Interviewer: The target is a four helix bundle protein from Marinimicrobia bacterium, possibly one domain of it: MASFKELEVFKLSVQYVKSIYQITKSYPKEEKYGLISQLRDAAIGIPPCIAESTGRRTANDRKHFIDIALASLYETHSQLIVSEALEYIAKERLNNAEPFIEKLKAKLIAYQNSIKDRPSST

The starting binder is a nanobody, numbered sequentially along its chain: QVQLQESGGGLVQAGGSLRLSCAASGRTSRIRIMGWFRQAPGKEREFVAAIYLRSGYTYDADSVKGRFAISRDNAKNTVYLQMNSLKPEDTAVYYCAASRYDFLESLTGPNAYWGQGTQVTVSS

A model of the two together, with the target as the first chain:
Amino acid sequence: MASFKELEVFKLSVQYVKSIYQITKSYPKEEKYGLISQLRDAAIGIPPCIAESTGRRTANDRKHFIDIALASLYETHSQLIVSEALEYIAKERLNNAEPFIEKLKAKLIAYQNSIKDRPSST
Amino acid sequence: QVQLQESGGGLVQAGGSLRLSCAASGRTSRIRIMGWFRQAPGKEREFVAAIYLRSGYTYDADSVKGRFAISRDNAKNTVYLQMNSLKPEDTAVYYCAASRYDFLESLTGPNAYWGQGTQVTVSS
């Protein structure tokens, strides 16, 4: 069984966390417990959900963790759109982030579609 | 800040049932996972069950699978642990934990919230 650390989708998800932390550095301090926290909390959960998926035995369990990761990715994407609407980030910054978001969505979906049960020993 | 308050512990005979409750208060909109741990005298604290609050997905430790069930009431920011077919080895202090992150190991991480614990004693 390949380590989750070697999965492209895991590596991309870590890169995404870095991006969210960089983007939210420029937000107003009043958002410390609002959009900053919500974006960072959602993003930081994506890599460990992928890792948890690799540790589960049944395909259903494994796929559920990827559903959680996808939901978190959609949450961050929607909050970045809200951030642009509130003028916390420029339209150009949002536009530059969206290709990576779409790539990560596609990789998560592809990984989820490839999931099978682990072989039973008995 | 999030505060967790357990309730529902007590003394019960083997084979009996109890339902533990954990009420969360404070900044609860950021909580993404809640769970139960237990610690018997002289033993390490061990995982019992967890629920992912947004999806409703649940996980149970093998030692309690089929006997205990975690559930939630999001309207009241409360999770429950239904404990059936109790055995003397289930005797422990049961702790509620919560995390603002969507992964299981965050419940034992440095940013987890913990309750004070509730005693469950199962007599033979």
């Amino acid at each position: 069984m390949a380590s989750f650390k070697e999965l492209e989708v895991f590596k991309l998800s870590v890169q995404y966390v870095k991006s969210i932390y960089q983007i939210t550095k420029s937000y107003p301090k009043e958002e410390k417990y609002g959009l900053i926290s919500q974006l960072r909390d959602a993003a930081i959960g994506i890599p460990p959900c992928i890792a948890e998926s690799t540790g589960r035995r049944t395909a259903n369990d494994r796929k559920h963790f990827i559903d959680i990761a996808l939901a978190s990715l959609y949450e961050t994407h929607s909050q970045l759109i809200v951030s642009e609407a509130l003028e916390y980030i420029a339209k150009e910054r949002l536009n530059n982030a969206e290709p990576f978001i779409e790539k990560l969505k596609a990789k998560l979906i592809a990984y989820q579609n490839s999931i099978k049960d682990r072989p039973s020993s008995t | 800040q999030v505060q967790l308050q357990e309730s529902g512990g007590g003394l019960v005979q083997a084979g009996g049932s109890l339902r533990l409750s954990c009420a969360a208060s404070g900044r609860t909109s950021r909580i993404r996972i809640m769970g139960w741990f237990r610690q018997a005298p002289g033993k390490e604290r061990e995982f019992v069950a967890a629920i992912y609050l947004r999806s409703g997905y649940t996980y149970d430790a093998d030692s309690v699978k089929g006997r205990f069930a975690i559930s939630r009431d999001n309207a009241k920011n409360t999770v429950y642990l239904q404990m059936n077919s109790l055995k003397p080895e289930d005797t422990a202090v049961y702790y509620c934990a919560a995390s603002r992150y969507d992964f299981l190991e965050s419940l034992t991480g440095p940013n987890a919230y913990w309750g004070q614990g509730t005693q469950v004693t199962v007599s033979s």

Designer: All structures and binding effects discussed here are computed predictions rather than measurements.

Interviewer: How does the first variant, Y52G with Y101F, fare?

Designer: It is inferior by the score. In the starting design, our incumbent, Tyr52 in CDR2 hydrogen-bonds to the target's Glu52 and packs against its Phe65 and Ile68, while Tyr101 in CDR3 rests on target Asp41 and Ile44. The variant has no reliable pose. Losing a whole ring probably costs more than losing a hydroxyl, but the effects are not separated.

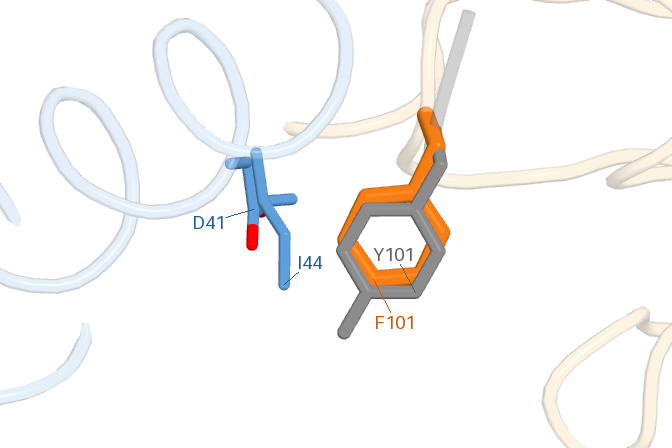
Y101F beside target Asp41 and Ile44, with the old side chain gray, the new one orange and target residues blue. These views use one predicted model apiece and draw its polar contacts as dashes; only those that persist from model to model count as bonds in the text.

Interviewer: What about R27V and R100Y?

Designer: That pair is inferior by the score. The binder's Arg27, in CDR1, lies against target Tyr33, and its Arg100, in CDR3, forms a salt bridge with target Asp41. Tyrosine cannot supply that positive charge, which may be why no convincing complex emerges.

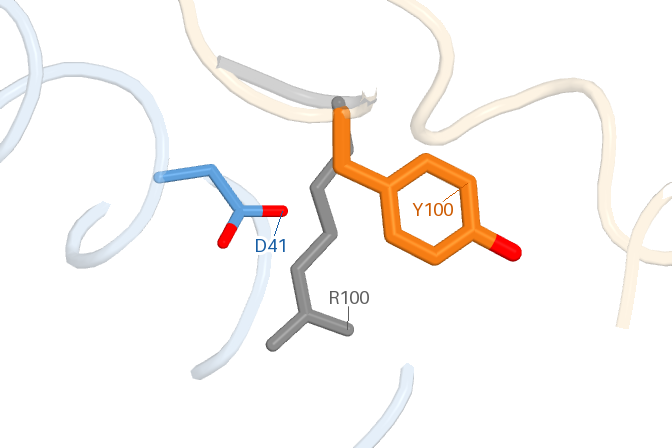
R100Y with target Asp41.

Interviewer: And Y59K with D102Y?

Designer: The score ranks it inferior, and its placement is uncertain. The incumbent's Tyr59, in CDR2, packs against and hydrogen-bonds to target Arg56, which lysine might repel. In CDR3, tyrosine adds considerable bulk where Asp102 touches target Ile68.

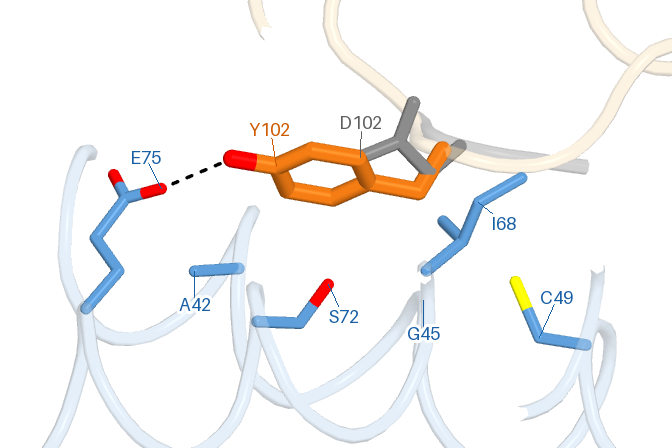
D102Y among target Gly45, Cys49, Ile68 and Ser72.

Interviewer: How do R30G and Y52S compare?

Designer: They are inferior by the score. Glycine removes the salt bridge from CDR1's Arg30 to target Asp41, and serine is probably too small to cover target Phe65 and Ile68. The model cannot settle on a pose.

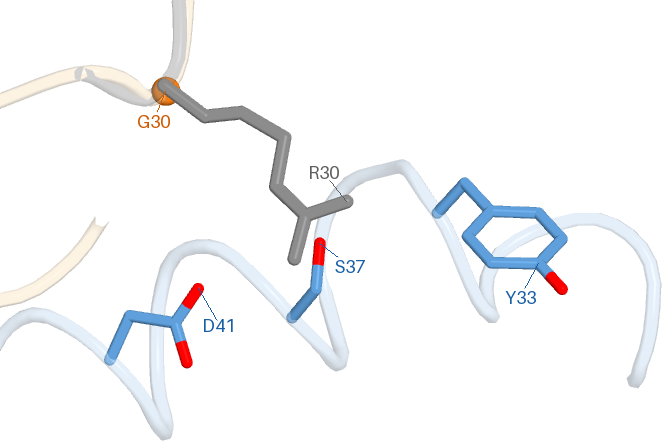
R30G near target Tyr33, Ser37 and Asp41.

Interviewer: What happens with Y52W and D102W?

Designer: By the score, the variant is inferior. Both original residues touch target Ile68, so two tryptophans might crowd the same stretch of helix. Without a dependable structure, that remains an inference.

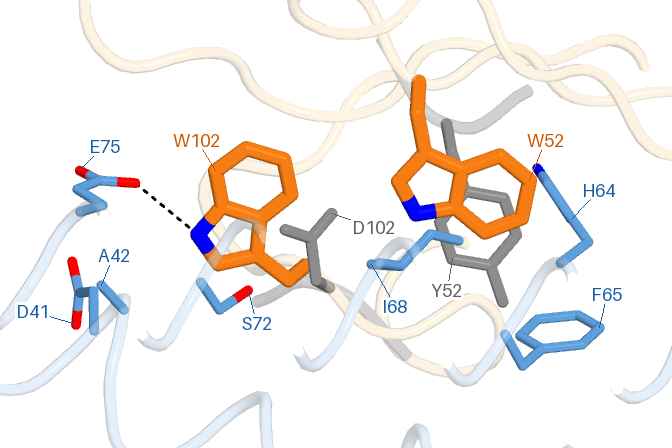
D102W and Y52W around target Phe65, Ile68 and Ser72.

Interviewer: And Y52D with F103Y?

Designer: Inferior by the score, with no trustworthy pose. Aspartate replaces the ring with a negative charge near target Glu52. The incumbent's Phe103, in CDR3, packs against target Pro48, a nonpolar contact that an added hydroxyl may disturb.

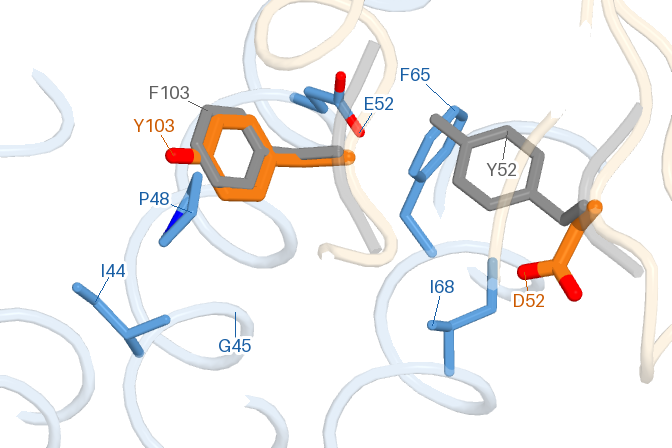
F103Y and Y52D laid onto the earlier design's pose, with target Pro48, Glu52, Phe65 and Ile68.

Interviewer: What do R54A and Y57K do?

Designer: They make the design inferior by the score. In CDR2, Arg54 pairs with target Glu75, while Tyr57 hydrogen-bonds to target Asp61 and packs against it, His64 and Phe65. Losing both a charge pair and a broad ring could explain why the binder finds no clear placement.

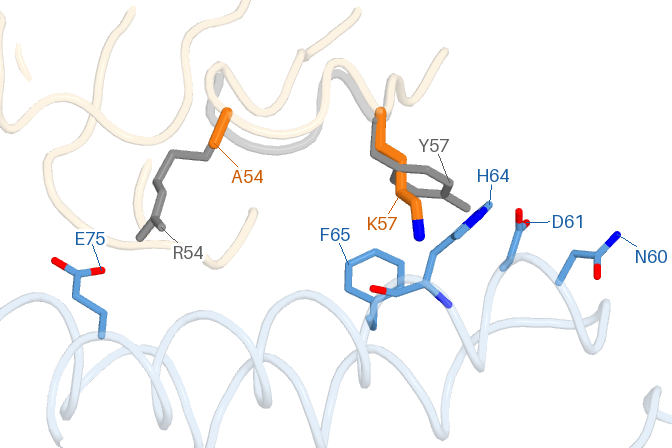
Y57K and R54A laid onto the earlier design's pose, with target Asp61, His64, Phe65 and Glu75.

Interviewer: Where do Y52V and Y59Q land?

Designer: The score puts them in the inferior group, again without a reliable pose. Valine is hydrophobic but may lack the reach to cover target Phe65 and Ile68. Glutamine could in principle hydrogen-bond to target Arg56, though it gives up tyrosine's packing surface.

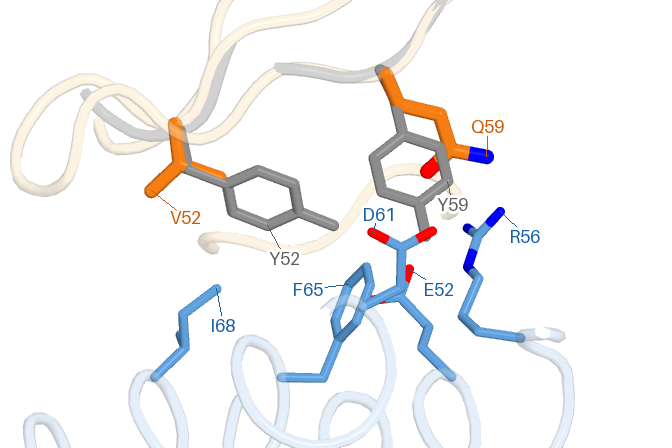
Y52V and Y59Q laid onto the earlier design's pose, with target Arg56, Phe65 and Ile68.

Interviewer: What about R27F and R32H in CDR1?

Designer: This variant is inferior by the score. The incumbent's Arg32 touches target Ala42 and forms a salt bridge with Glu75, which a shorter, mostly neutral histidine is unlikely to keep. Phenylalanine could plausibly suit target Tyr33, but the pose is too uncertain to tell.

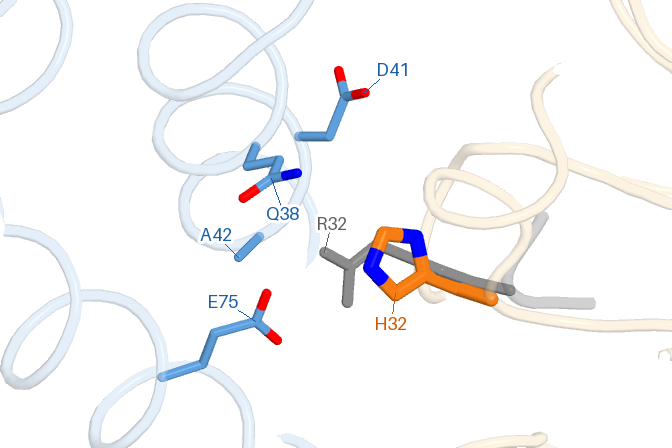
R32H near target Asp41, Ala42 and Glu75.

Interviewer: And D102E with E105L in CDR3?

Designer: It is superior by the score and becomes the incumbent. Glu102 keeps the contact with target Ile68. The binder's Glu105 only grazes target Glu52, whereas Leu105 hydrogen-bonds to it through the backbone. Removing a negative charge near that glutamate may let the loop settle closer, although neither substitution is tested alone. The binder's Phe103 also gains target Gly45, while its Arg32 leaves Ala42.

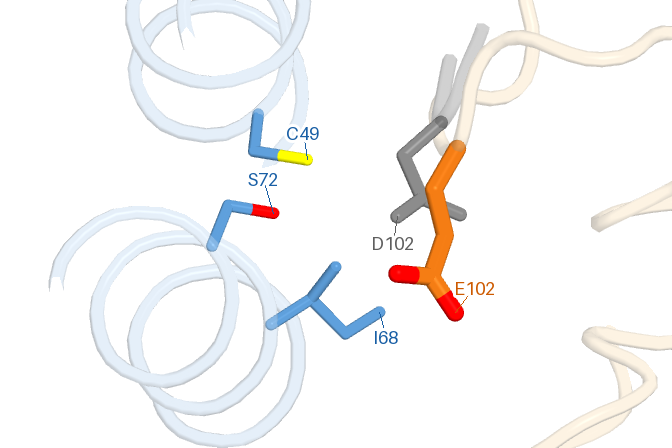
D102E with target Cys49, Ile68 and Ser72.

Interviewer: How do S55H and F103R fare on that background?

Designer: They are far inferior by the score, with no credible pose. Ser55 in CDR2 hardly meets target His64, but Phe103 lies on target Gly45 and Pro48. That nonpolar patch probably suits a flat ring better than a flexible, charged arginine.

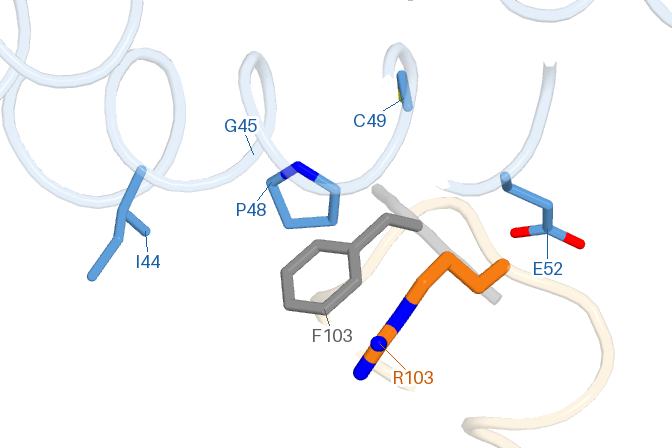
F103R beside target Gly45, Pro48 and Glu52.

Interviewer: What about Y52F and Y59N?

Designer: The score rates this pair far superior, and it is carried forward. In the outgoing incumbent, Tyr52 hydrogen-bonds to target Glu52 and packs against Ile68. Phe52 gives up the bond but covers both Phe65 and Ile68, suggesting that the ring matters more than the hydroxyl. Tyr59 by now only leans on target Arg56, whereas Asn59 hydrogen-bonds to it. The binder's Phe103 also reaches target Glu52. The two substitutions share the credit.

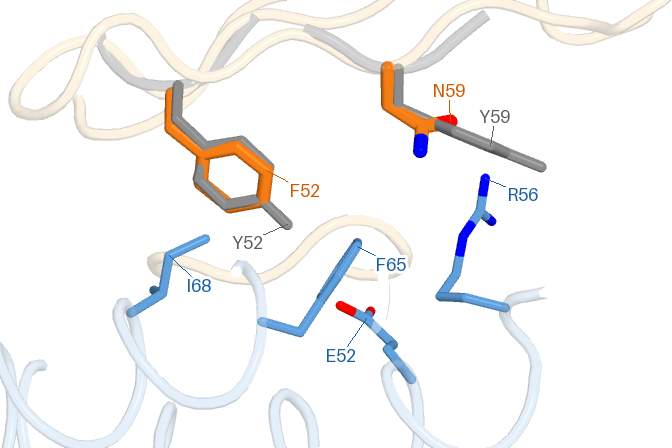
Y52F and Y59N with target Glu52, Arg56, Phe65 and Ile68.

Interviewer: And R30K with E102S?

Designer: That is inferior by the score. The incumbent's Arg30 hydrogen-bonds to the side chain and backbone of target Ser37, packs against Gln38 and pairs with Asp41. Lysine makes just a hydrogen bond to the backbone of target Tyr33, so charge alone seems not to replace arginine's branched tip. Ser102 trades target Ile68 for a hydrogen bond to Ser72. The binder's Arg32 regains Ala42 and Glu75, but its Phe103 loses Glu52.

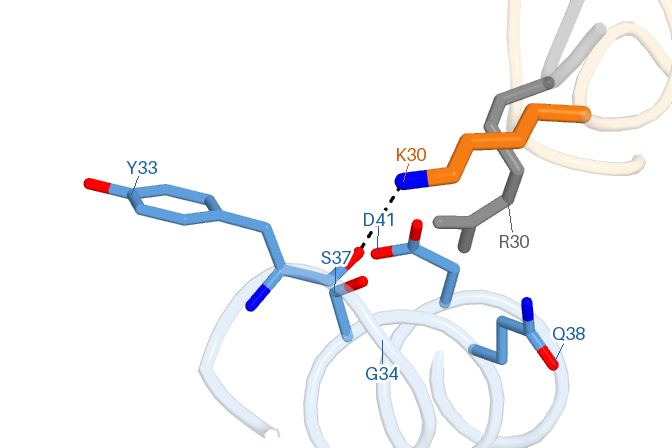
R30K among target Tyr33, Ser37, Gln38 and Asp41.

Interviewer: What comes of R30S and F103S?

Designer: A far inferior variant by the score. Ser30 holds no lasting contact with the target. Ser103 still touches target Pro48 and hydrogen-bonds to Glu52, but no longer covers Gly45. New contacts elsewhere, including binder Arg27 with target Tyr33 and binder Arg32 with target Glu75, apparently cannot make up for two large side chains.

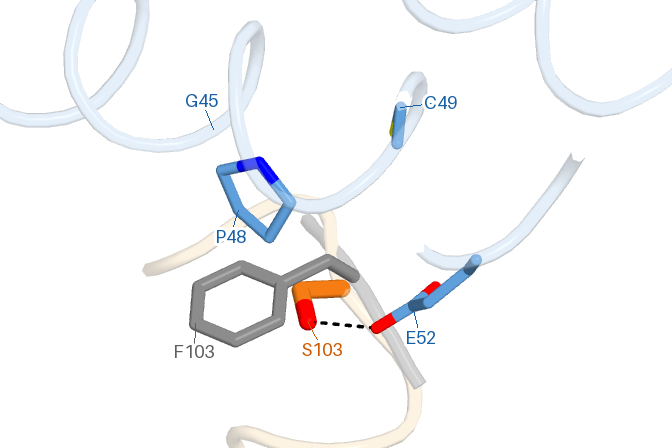
F103S with target Gly45, Pro48 and Glu52.

Interviewer: How about R54S and F103L?

Designer: By the score they are far inferior, and the pose is unresolved. Serine removes the salt bridge to target Glu75. Leucine stays hydrophobic, but its branched shape may fit target Gly45 and Pro48 less well than a ring. Either loss could be responsible.

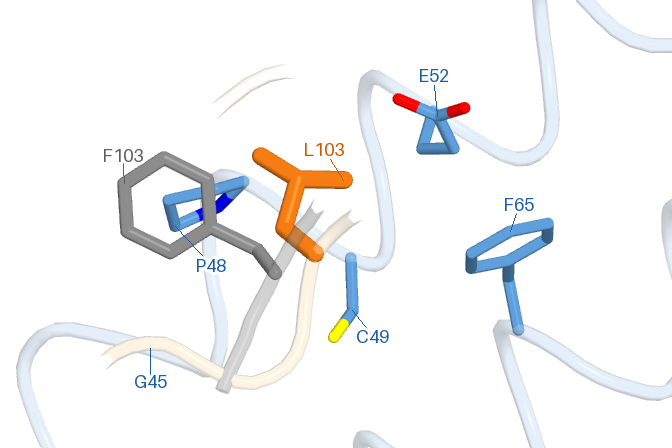
F103L near target Gly45, Pro48 and Glu52.

Interviewer: And E102F with F103H?

Designer: Far inferior by the score, with no dependable complex. As in the earlier variants with an aromatic at binder position 102, bulk beside target Ile68 may be a problem. Histidine keeps a ring at 103, but a smaller, more polar one for target Gly45 and Pro48.

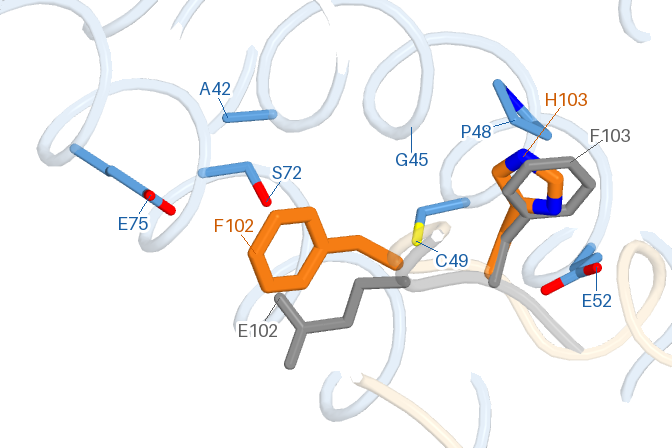
F103H and E102F laid onto the earlier design's pose, with target Gly45, Pro48, Glu52 and Ser72.

Interviewer: What do R32N and F103K give?

Designer: The score marks them far inferior, and no firm pose appears. The incumbent's Arg32 only brushes target Glu75, so suspicion falls mainly on lysine replacing the ring against target Gly45, Pro48 and Glu52.

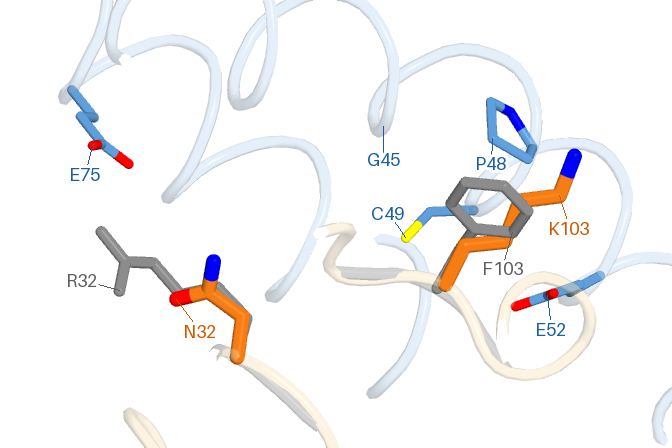
F103K and R32N laid onto the earlier design's pose, with target Gly45, Pro48, Glu52 and Glu75.

Interviewer: What about R54F and Y57F?

Designer: This variant is far inferior by the score. Phe54 loses the salt bridge to target Glu75 and finds no stable substitute. Phe57 cannot hydrogen-bond to target Asp61, and shifts from His64 and Phe65 to Asp67 and Ile68. The binder's Arg32 picks up Glu75, but its Glu102 leaves Ile68 and sits near that same negative charge, which probably hurts.

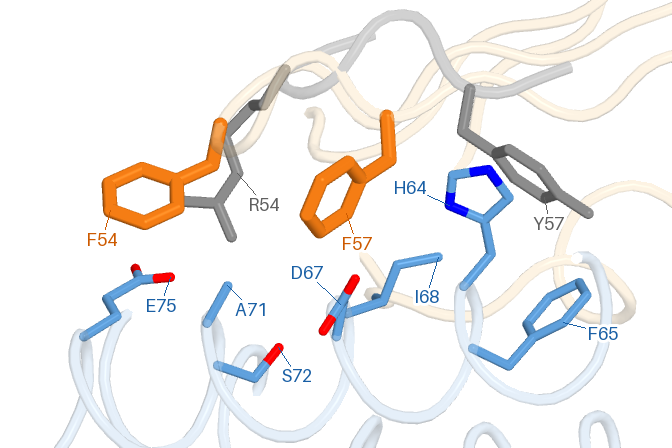
Y57F and R54F with target His64, Phe65, Asp67, Ile68 and Glu75.

Interviewer: Which design is best overall?

Designer: The one carrying Y52F, Y59N, D102E and E105L. It is far superior to the start by the score, with moderate confidence in its predicted interface.

Its sequence is: QVQLQESGGGLVQAGGSLRLSCAASGRTSRIRIMGWFRQAPGKEREFVAAIFLRSGYTNDADSVKGRFAISRDNAKNTVYLQMNSLKPEDTAVYYCAASRYEFLLSLTGPNAYWGQGTQVTVSS

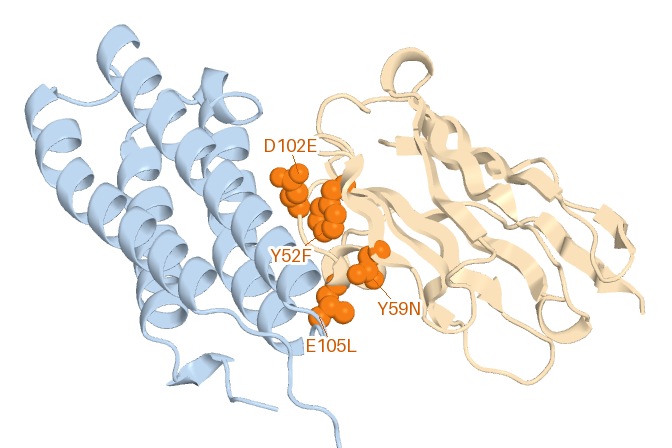
The final complex, with the target pale blue, the binder pale orange and side chains that differ from the start as orange spheres.

Interviewer: What does this target want from a binder?

Designer: The predictions favor flat rings on its helical face: binder Phe52 on target Phe65 and Ile68, Phe103 on Gly45 and Pro48, and Tyr101 on Asp41 and Ile44. They favor arginines at binder positions 30 and 100 for target Asp41, and at 54 for Glu75. Hydrogen bonds complete the interface, from binder Tyr57 to target Asp61, from Asn59 to Arg56, and from the backbone of Leu104 and Leu105 to Glu52.

They disfavor replacing Phe103 or those arginines, anything small or oversized at binder position 52, and aromatics at 102, where glutamate rests on target Ile68. Negative charge near target Glu52 also looks best avoided. Since every variant pairs two substitutions, each single-position preference is an inference.